User: A glycine sits within a helix at this site on a hemerythrin family protein from Treponema. What does a nanobody need to bind there?

Target: MSEIKGFEWEDSLSVGYNTIDLHHKKLLTIMGQFKDLFDLPQEEYKLKIGKILKNLSDYTYYHFEEEEKVMKEYGYPYLKEHAEIHKSFIKKIREAIVPLASGNIETGLQFYDFLGRWLVEHIAGADHDWAEYIHKEHPEAQF

Starting nanobody: DVQLVESGGGLVQPGGSLRLSCAASESLFRIGSMAWYRQGPGEQRELVAVISREGKTYYADSVKGRFTISRDNAKNMVYLLMSNLRPEDTAVYYCNRGFIAPWGQGTQVTVSS

A model of the two together, with the target as the first chain:
């Protein structure tokens, strides 16, 4: 039996801005809470999955709004393209809530794997693109 | 209008090396980061490595120390140098950006004695 993959914070994920790094750490913490559900009996899993998915959706939306604010404040040229990536991801989470709340553990695990891979790529890649821009063009920026 | 073309796969023995290439459309490549993914038989696609526009890298634990991602912004190319290959590295390898581009056909890497 394979171990369920965790998506853990590591320092290489840091974008160099404390507030956003804390948001990313919180997202990975919520992913850890999601992972923990897969050790539960199916009945307990069904009682808890809805809250985890709602917490993830709400916090992801909040975090994306805060990221977009800083990109706008500092004139990141590709804000529009980045925000479209955010919209697409939020749509996928929100569309999954009802089906997953009524589904089984195996379906939830597939979505968990997708979310973790998406988040890590997004943080390590696209979020570094805007952060590198701000570090270069606005070295005084703090947030 | 996003296009991604992977190449450089093949059959190698364990311990061998391969260099994968990804040609991306200028519009996709110019904007930002790029990533390599892989999908083994019967598996979901998994993240292998990410490179930001300025060259900062991230690696999955399973490939750290063995794989190197790099990019050539002048040629709109991303590369994955794979060293010390293992049978579990057998997969179709894809490049992409942020899950928003259509997946290419990928390039097959087979590690077998």

Expert: That glycine is target G125, and it faces binder S33 in CDR1. Numbering runs sequentially along each chain, without an antibody scheme. All structures and binding outcomes here are computed predictions, not measurements. Each candidate mutates the binder and is compared with the reference, the best design so far.

User: What does S33M do?

Expert: Computed binding goes down sharply. Serine rests against target G125 and hydrogen-bonds to the backbone of A126. Methionine touches both but loses that bond, and its bulk probably fits poorly so close to the helix.

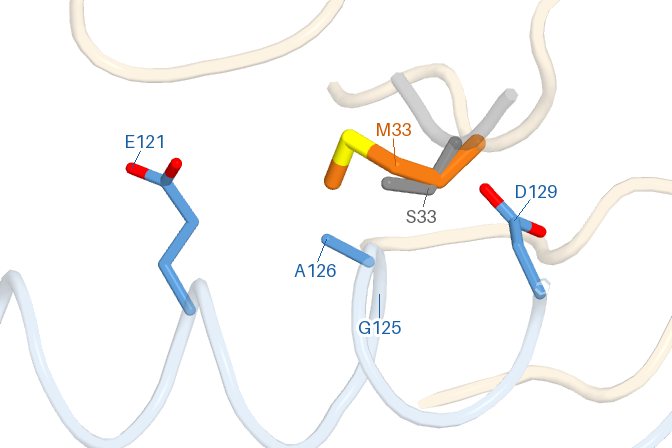
S33M near target E121, G125, A126 and D129, with the old side chain gray, the new one orange and target residues blue. In every panel, a dashed line is a polar contact in that particular model; some don't hold up in repeat predictions, and the text doesn't count them.

User: And S33R?

Expert: This candidate is predicted to bind far more weakly. It has no reliable placement on the target, so crowding by the long arginine is only an inference.

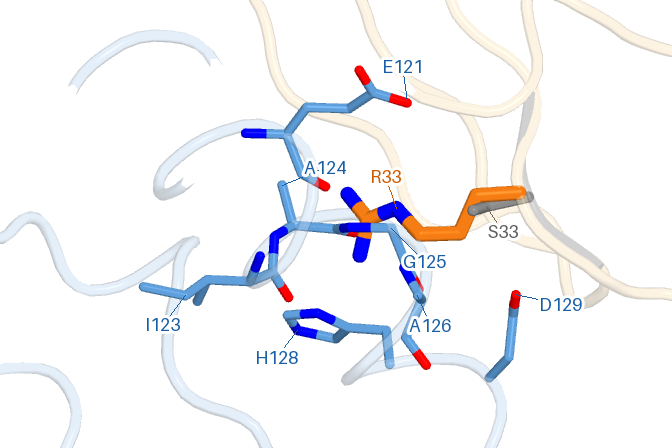
S33R laid onto the reference pose, near target G125, A126 and D129.

User: What about R97K in CDR3?

Expert: The modelled interface improves, and R97K enters the reference. Arginine only grazes target I85, E121 and D129, whereas lysine forms a salt bridge with D129. Both are positive, so the gain probably reflects where the charge sits. Other contacts also rearrange: binder E46 pairs with target R117, and the hydrogen bond from binder S33 moves from the backbone of target A126 to that of G125.

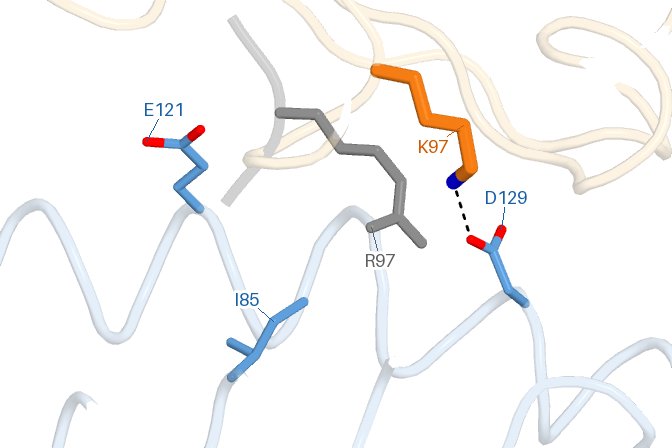
R97K with target I85, E121 and D129.

User: How does S52G in CDR2 fare?

Expert: It is expected to hurt badly. The serine hydroxyl hydrogen-bonds to target E132, while glycine makes no lasting contact. Binder E54 also loses its backbone bond to E132, suggesting that serine helps hold the loop in position.

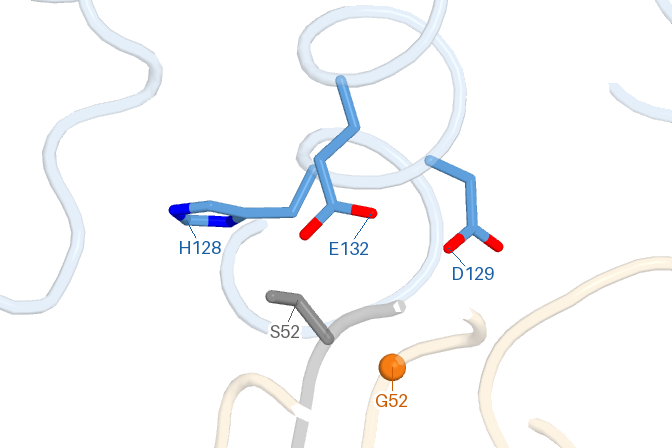
S52G with target H128, D129 and E132.

User: And R53Q, next door?

Expert: Computed binding is essentially unchanged, and the reference keeps arginine. Either residue bonds to target E132 through its backbone, which may explain why the swap matters little.

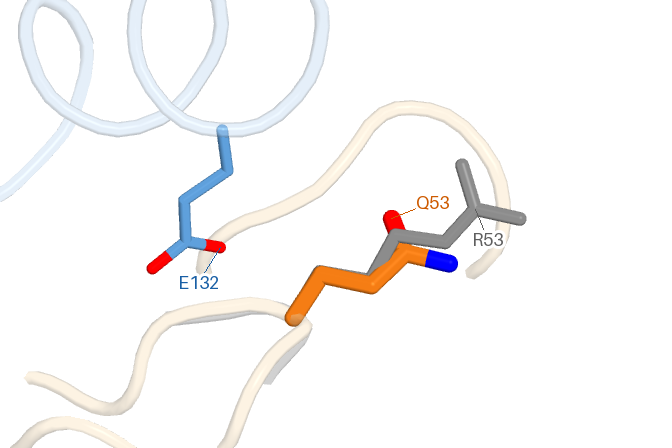
R53Q with target E132.

User: What happens with Y58V?

Expert: The modelled interface deteriorates markedly. This CDR2 tyrosine spreads across target E10, L13, V120 and A124, but valine reaches only A124. Covering this largely nonpolar patch seems to take a broad side chain.

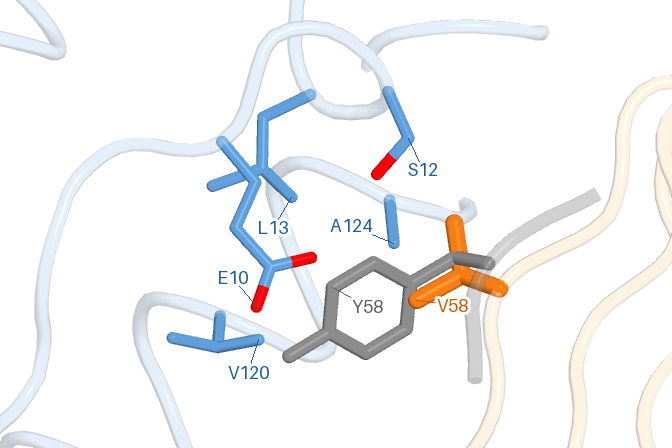
Y58V with target E10, L13, V120 and A124.

User: What about K56N?

Expert: Computed binding goes down. The CDR2 lysine lies against target S12 and hydrogen-bonds to the backbone of S14. The shorter asparagine bonds to target H128 instead, and the neighbouring contacts that arrive with R97K revert. The new bond apparently does not compensate.

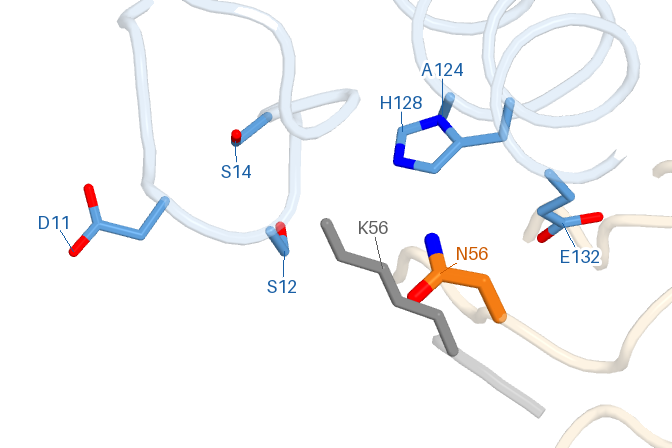
K56N with target S12, S14 and H128.

User: And S52R?

Expert: Much weaker binding is predicted, with no dependable pose. Arginine could in principle pair with target E132, but it probably cannot fit where serine makes its short hydrogen bond.

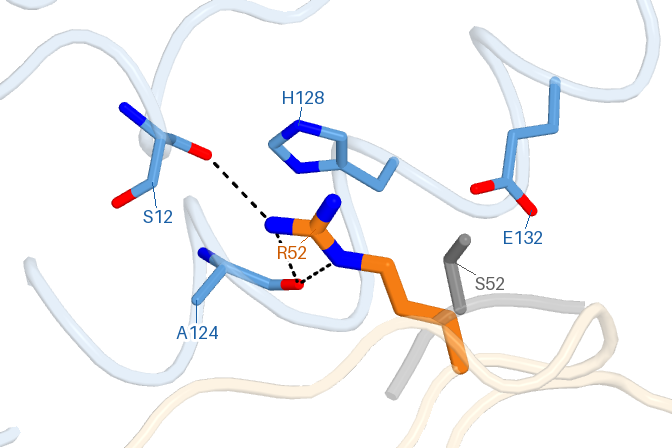
S52R with target S12, A124, H128 and E132.

User: What does S33N do?

Expert: It is expected to hurt considerably. In the current reference, serine hydrogen-bonds to target D129 and the backbone of G125. Asparagine still touches G125 but bonds to the backbone of E121, and the nanobody shifts, losing the contact between its I31 and target Y78. Even a modest increase in size appears disruptive.

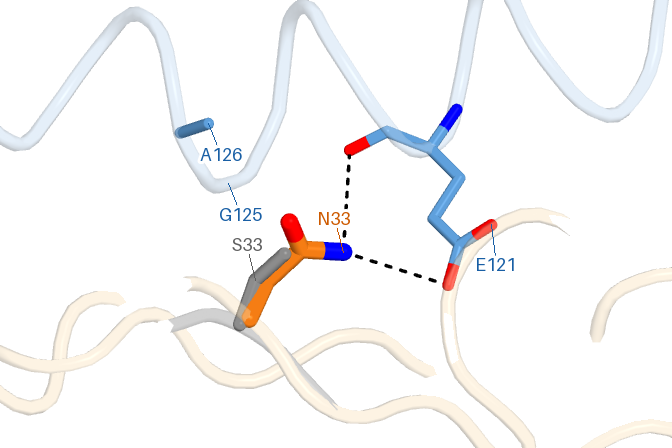
S33N with the old binder laid onto the new pose, near target E121, G125 and A126.

User: How about R30N in CDR1?

Expert: The modelled interface holds about level, so the reference stands. Arginine merely brushes target Y78 and asparagine has no steady partner, so there seems little to lose.

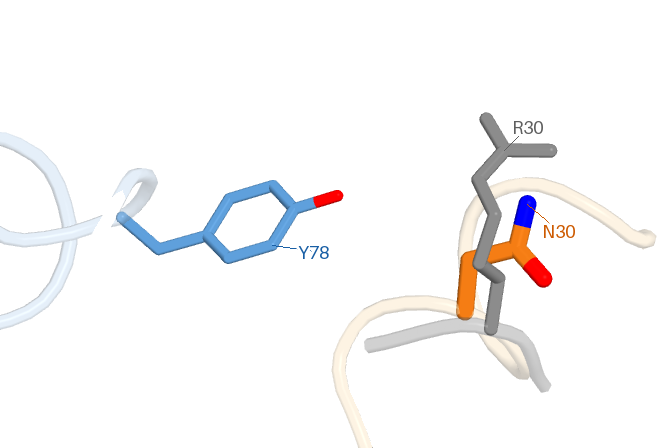
R30N with target Y78.

User: And I31R?

Expert: Computed binding goes up, making this candidate the reference. Both side chains lie against target Y78, so the contacts do not explain the gain. A positive charge may suit the acidic surroundings, which include target E81 and D129.

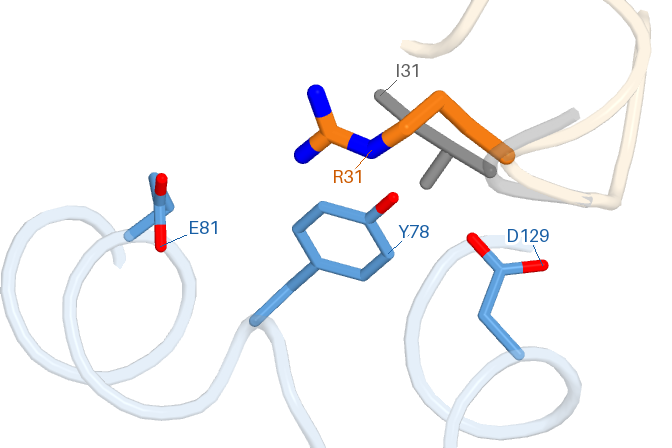
I31R with target Y78, E81 and D129.

User: What happens with S33K?

Expert: Computed binding falls steeply, and no trustworthy pose emerges. Despite the nearby negative charge of target D129, lysine is probably too long to replace serine against G125.

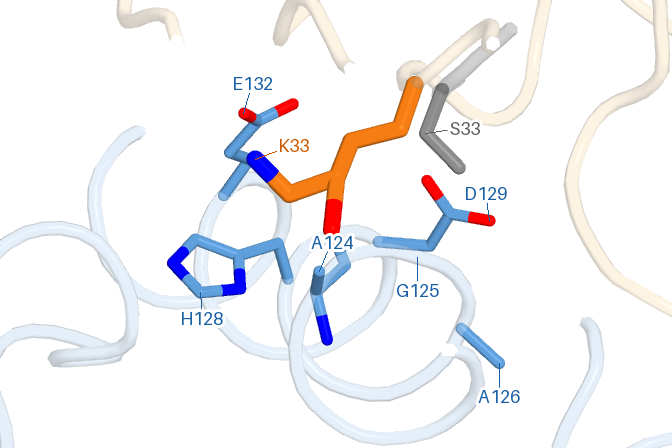
S33K with target G125, A126 and D129.

User: What about K97I?

Expert: This candidate is predicted to bind more weakly. Isoleucine gives up the salt bridge to target D129 and finds no stable contact. Binder K56 gains a bond to target H128, apparently too little to replace the charge pair.

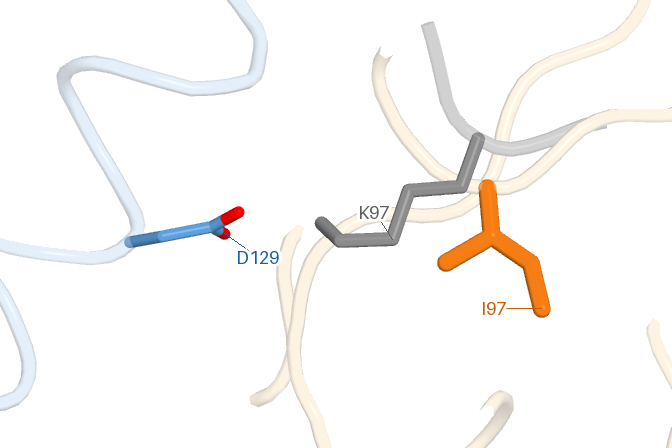
K97I with target D129.

User: And F99R in CDR3?

Expert: It is expected to help, and the mutation is carried into the reference. Phenylalanine rests against target E121. Arginine keeps that contact and adds a salt bridge, plausibly a better match for a carboxylate than a nonpolar ring.

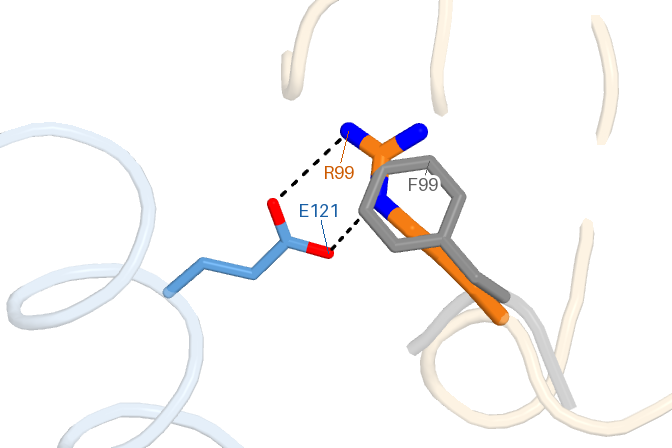
F99R with target E121.

User: How does R31K fare?

Expert: Predicted binding stays about the same, and arginine remains. Lysine keeps the contact with target Y78 and adds a salt bridge to E81 without clear benefit. This fits the idea that positive charge matters more here than a particular pairing.

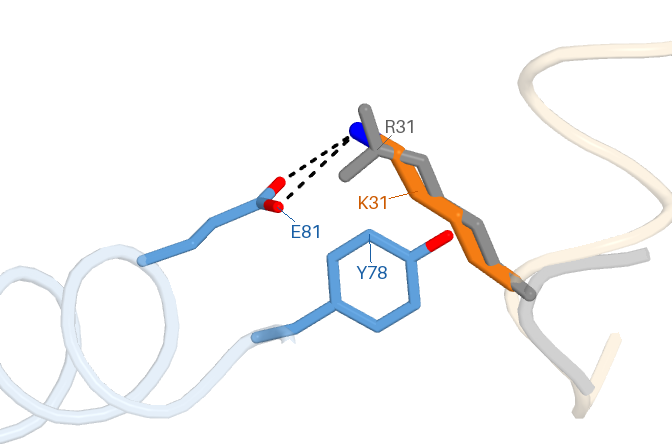
R31K with target Y78 and E81.

User: And S33K on the current reference?

Expert: It is again predicted to bind far more weakly. Serine bonds to target G125 and D129, while the lysine candidate cannot be placed with confidence. Adding F99R does not appear to make room for it.

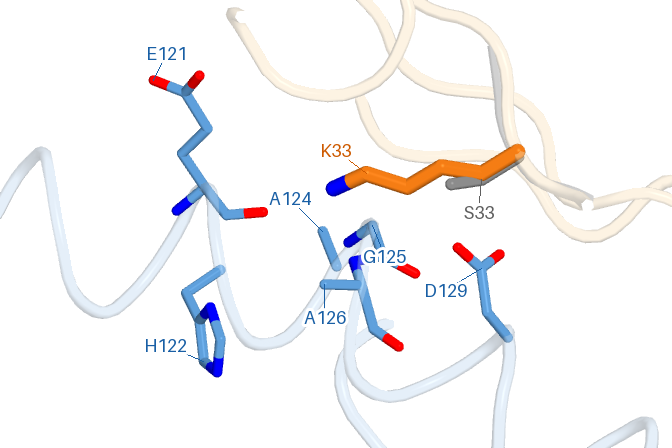
S33K laid onto the reference pose, near target E121, G125, A126 and D129.

User: Which design comes out best overall?

Expert: The one carrying I31R/R97K/F99R. It is predicted to bind far more tightly than the start, and its interface is modelled with confidence.

Final nanobody: DVQLVESGGGLVQPGGSLRLSCAASESLFRRGSMAWYRQGPGEQRELVAVISREGKTYYADSVKGRFTISRDNAKNMVYLLMSNLRPEDTAVYYCNKGRIAPWGQGTQVTVSS

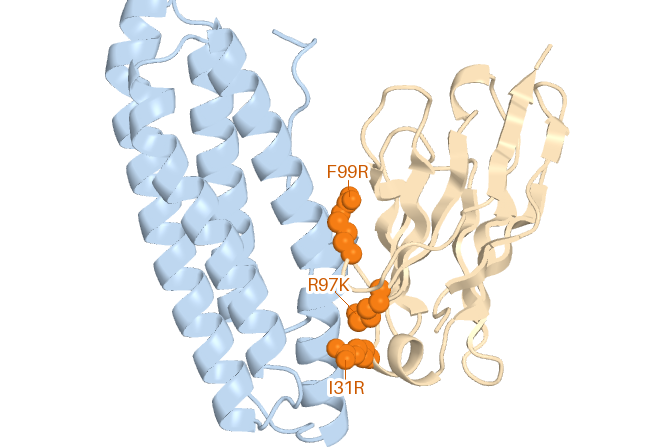
The whole final complex, with the target pale blue, the binder pale orange and side chains that differ from the start as orange spheres.

User: So what does this target want from a binder?

Expert: The predictions favor well-placed positive charges against its acidic surface: lysine at binder position 97 for target D129, arginine at 99 for E121, and arginine or lysine at 31 beside Y78.

They also favor small hydrogen-bonding side chains where the chains come close, with serine at binder position 33 against target G125 and D129, and serine at 52 against E132. Binder Y58 supplies a broad ring for the patch around target L13, V120 and A124, and binder K56 has the reach for the backbone of target S14. In the framework, binder Y37 and K64 meet target E121 and E10 respectively, though no mutation tests them. Binder positions 30 and 53 tolerate the neutral polar replacements tried.

The predictions argue against enlarging binder S33, removing or enlarging the side chain of S52, shortening K56 or Y58, and removing the charge of K97. Even on this acidic site, positive charge is expected to help only where the side chain carrying it fits.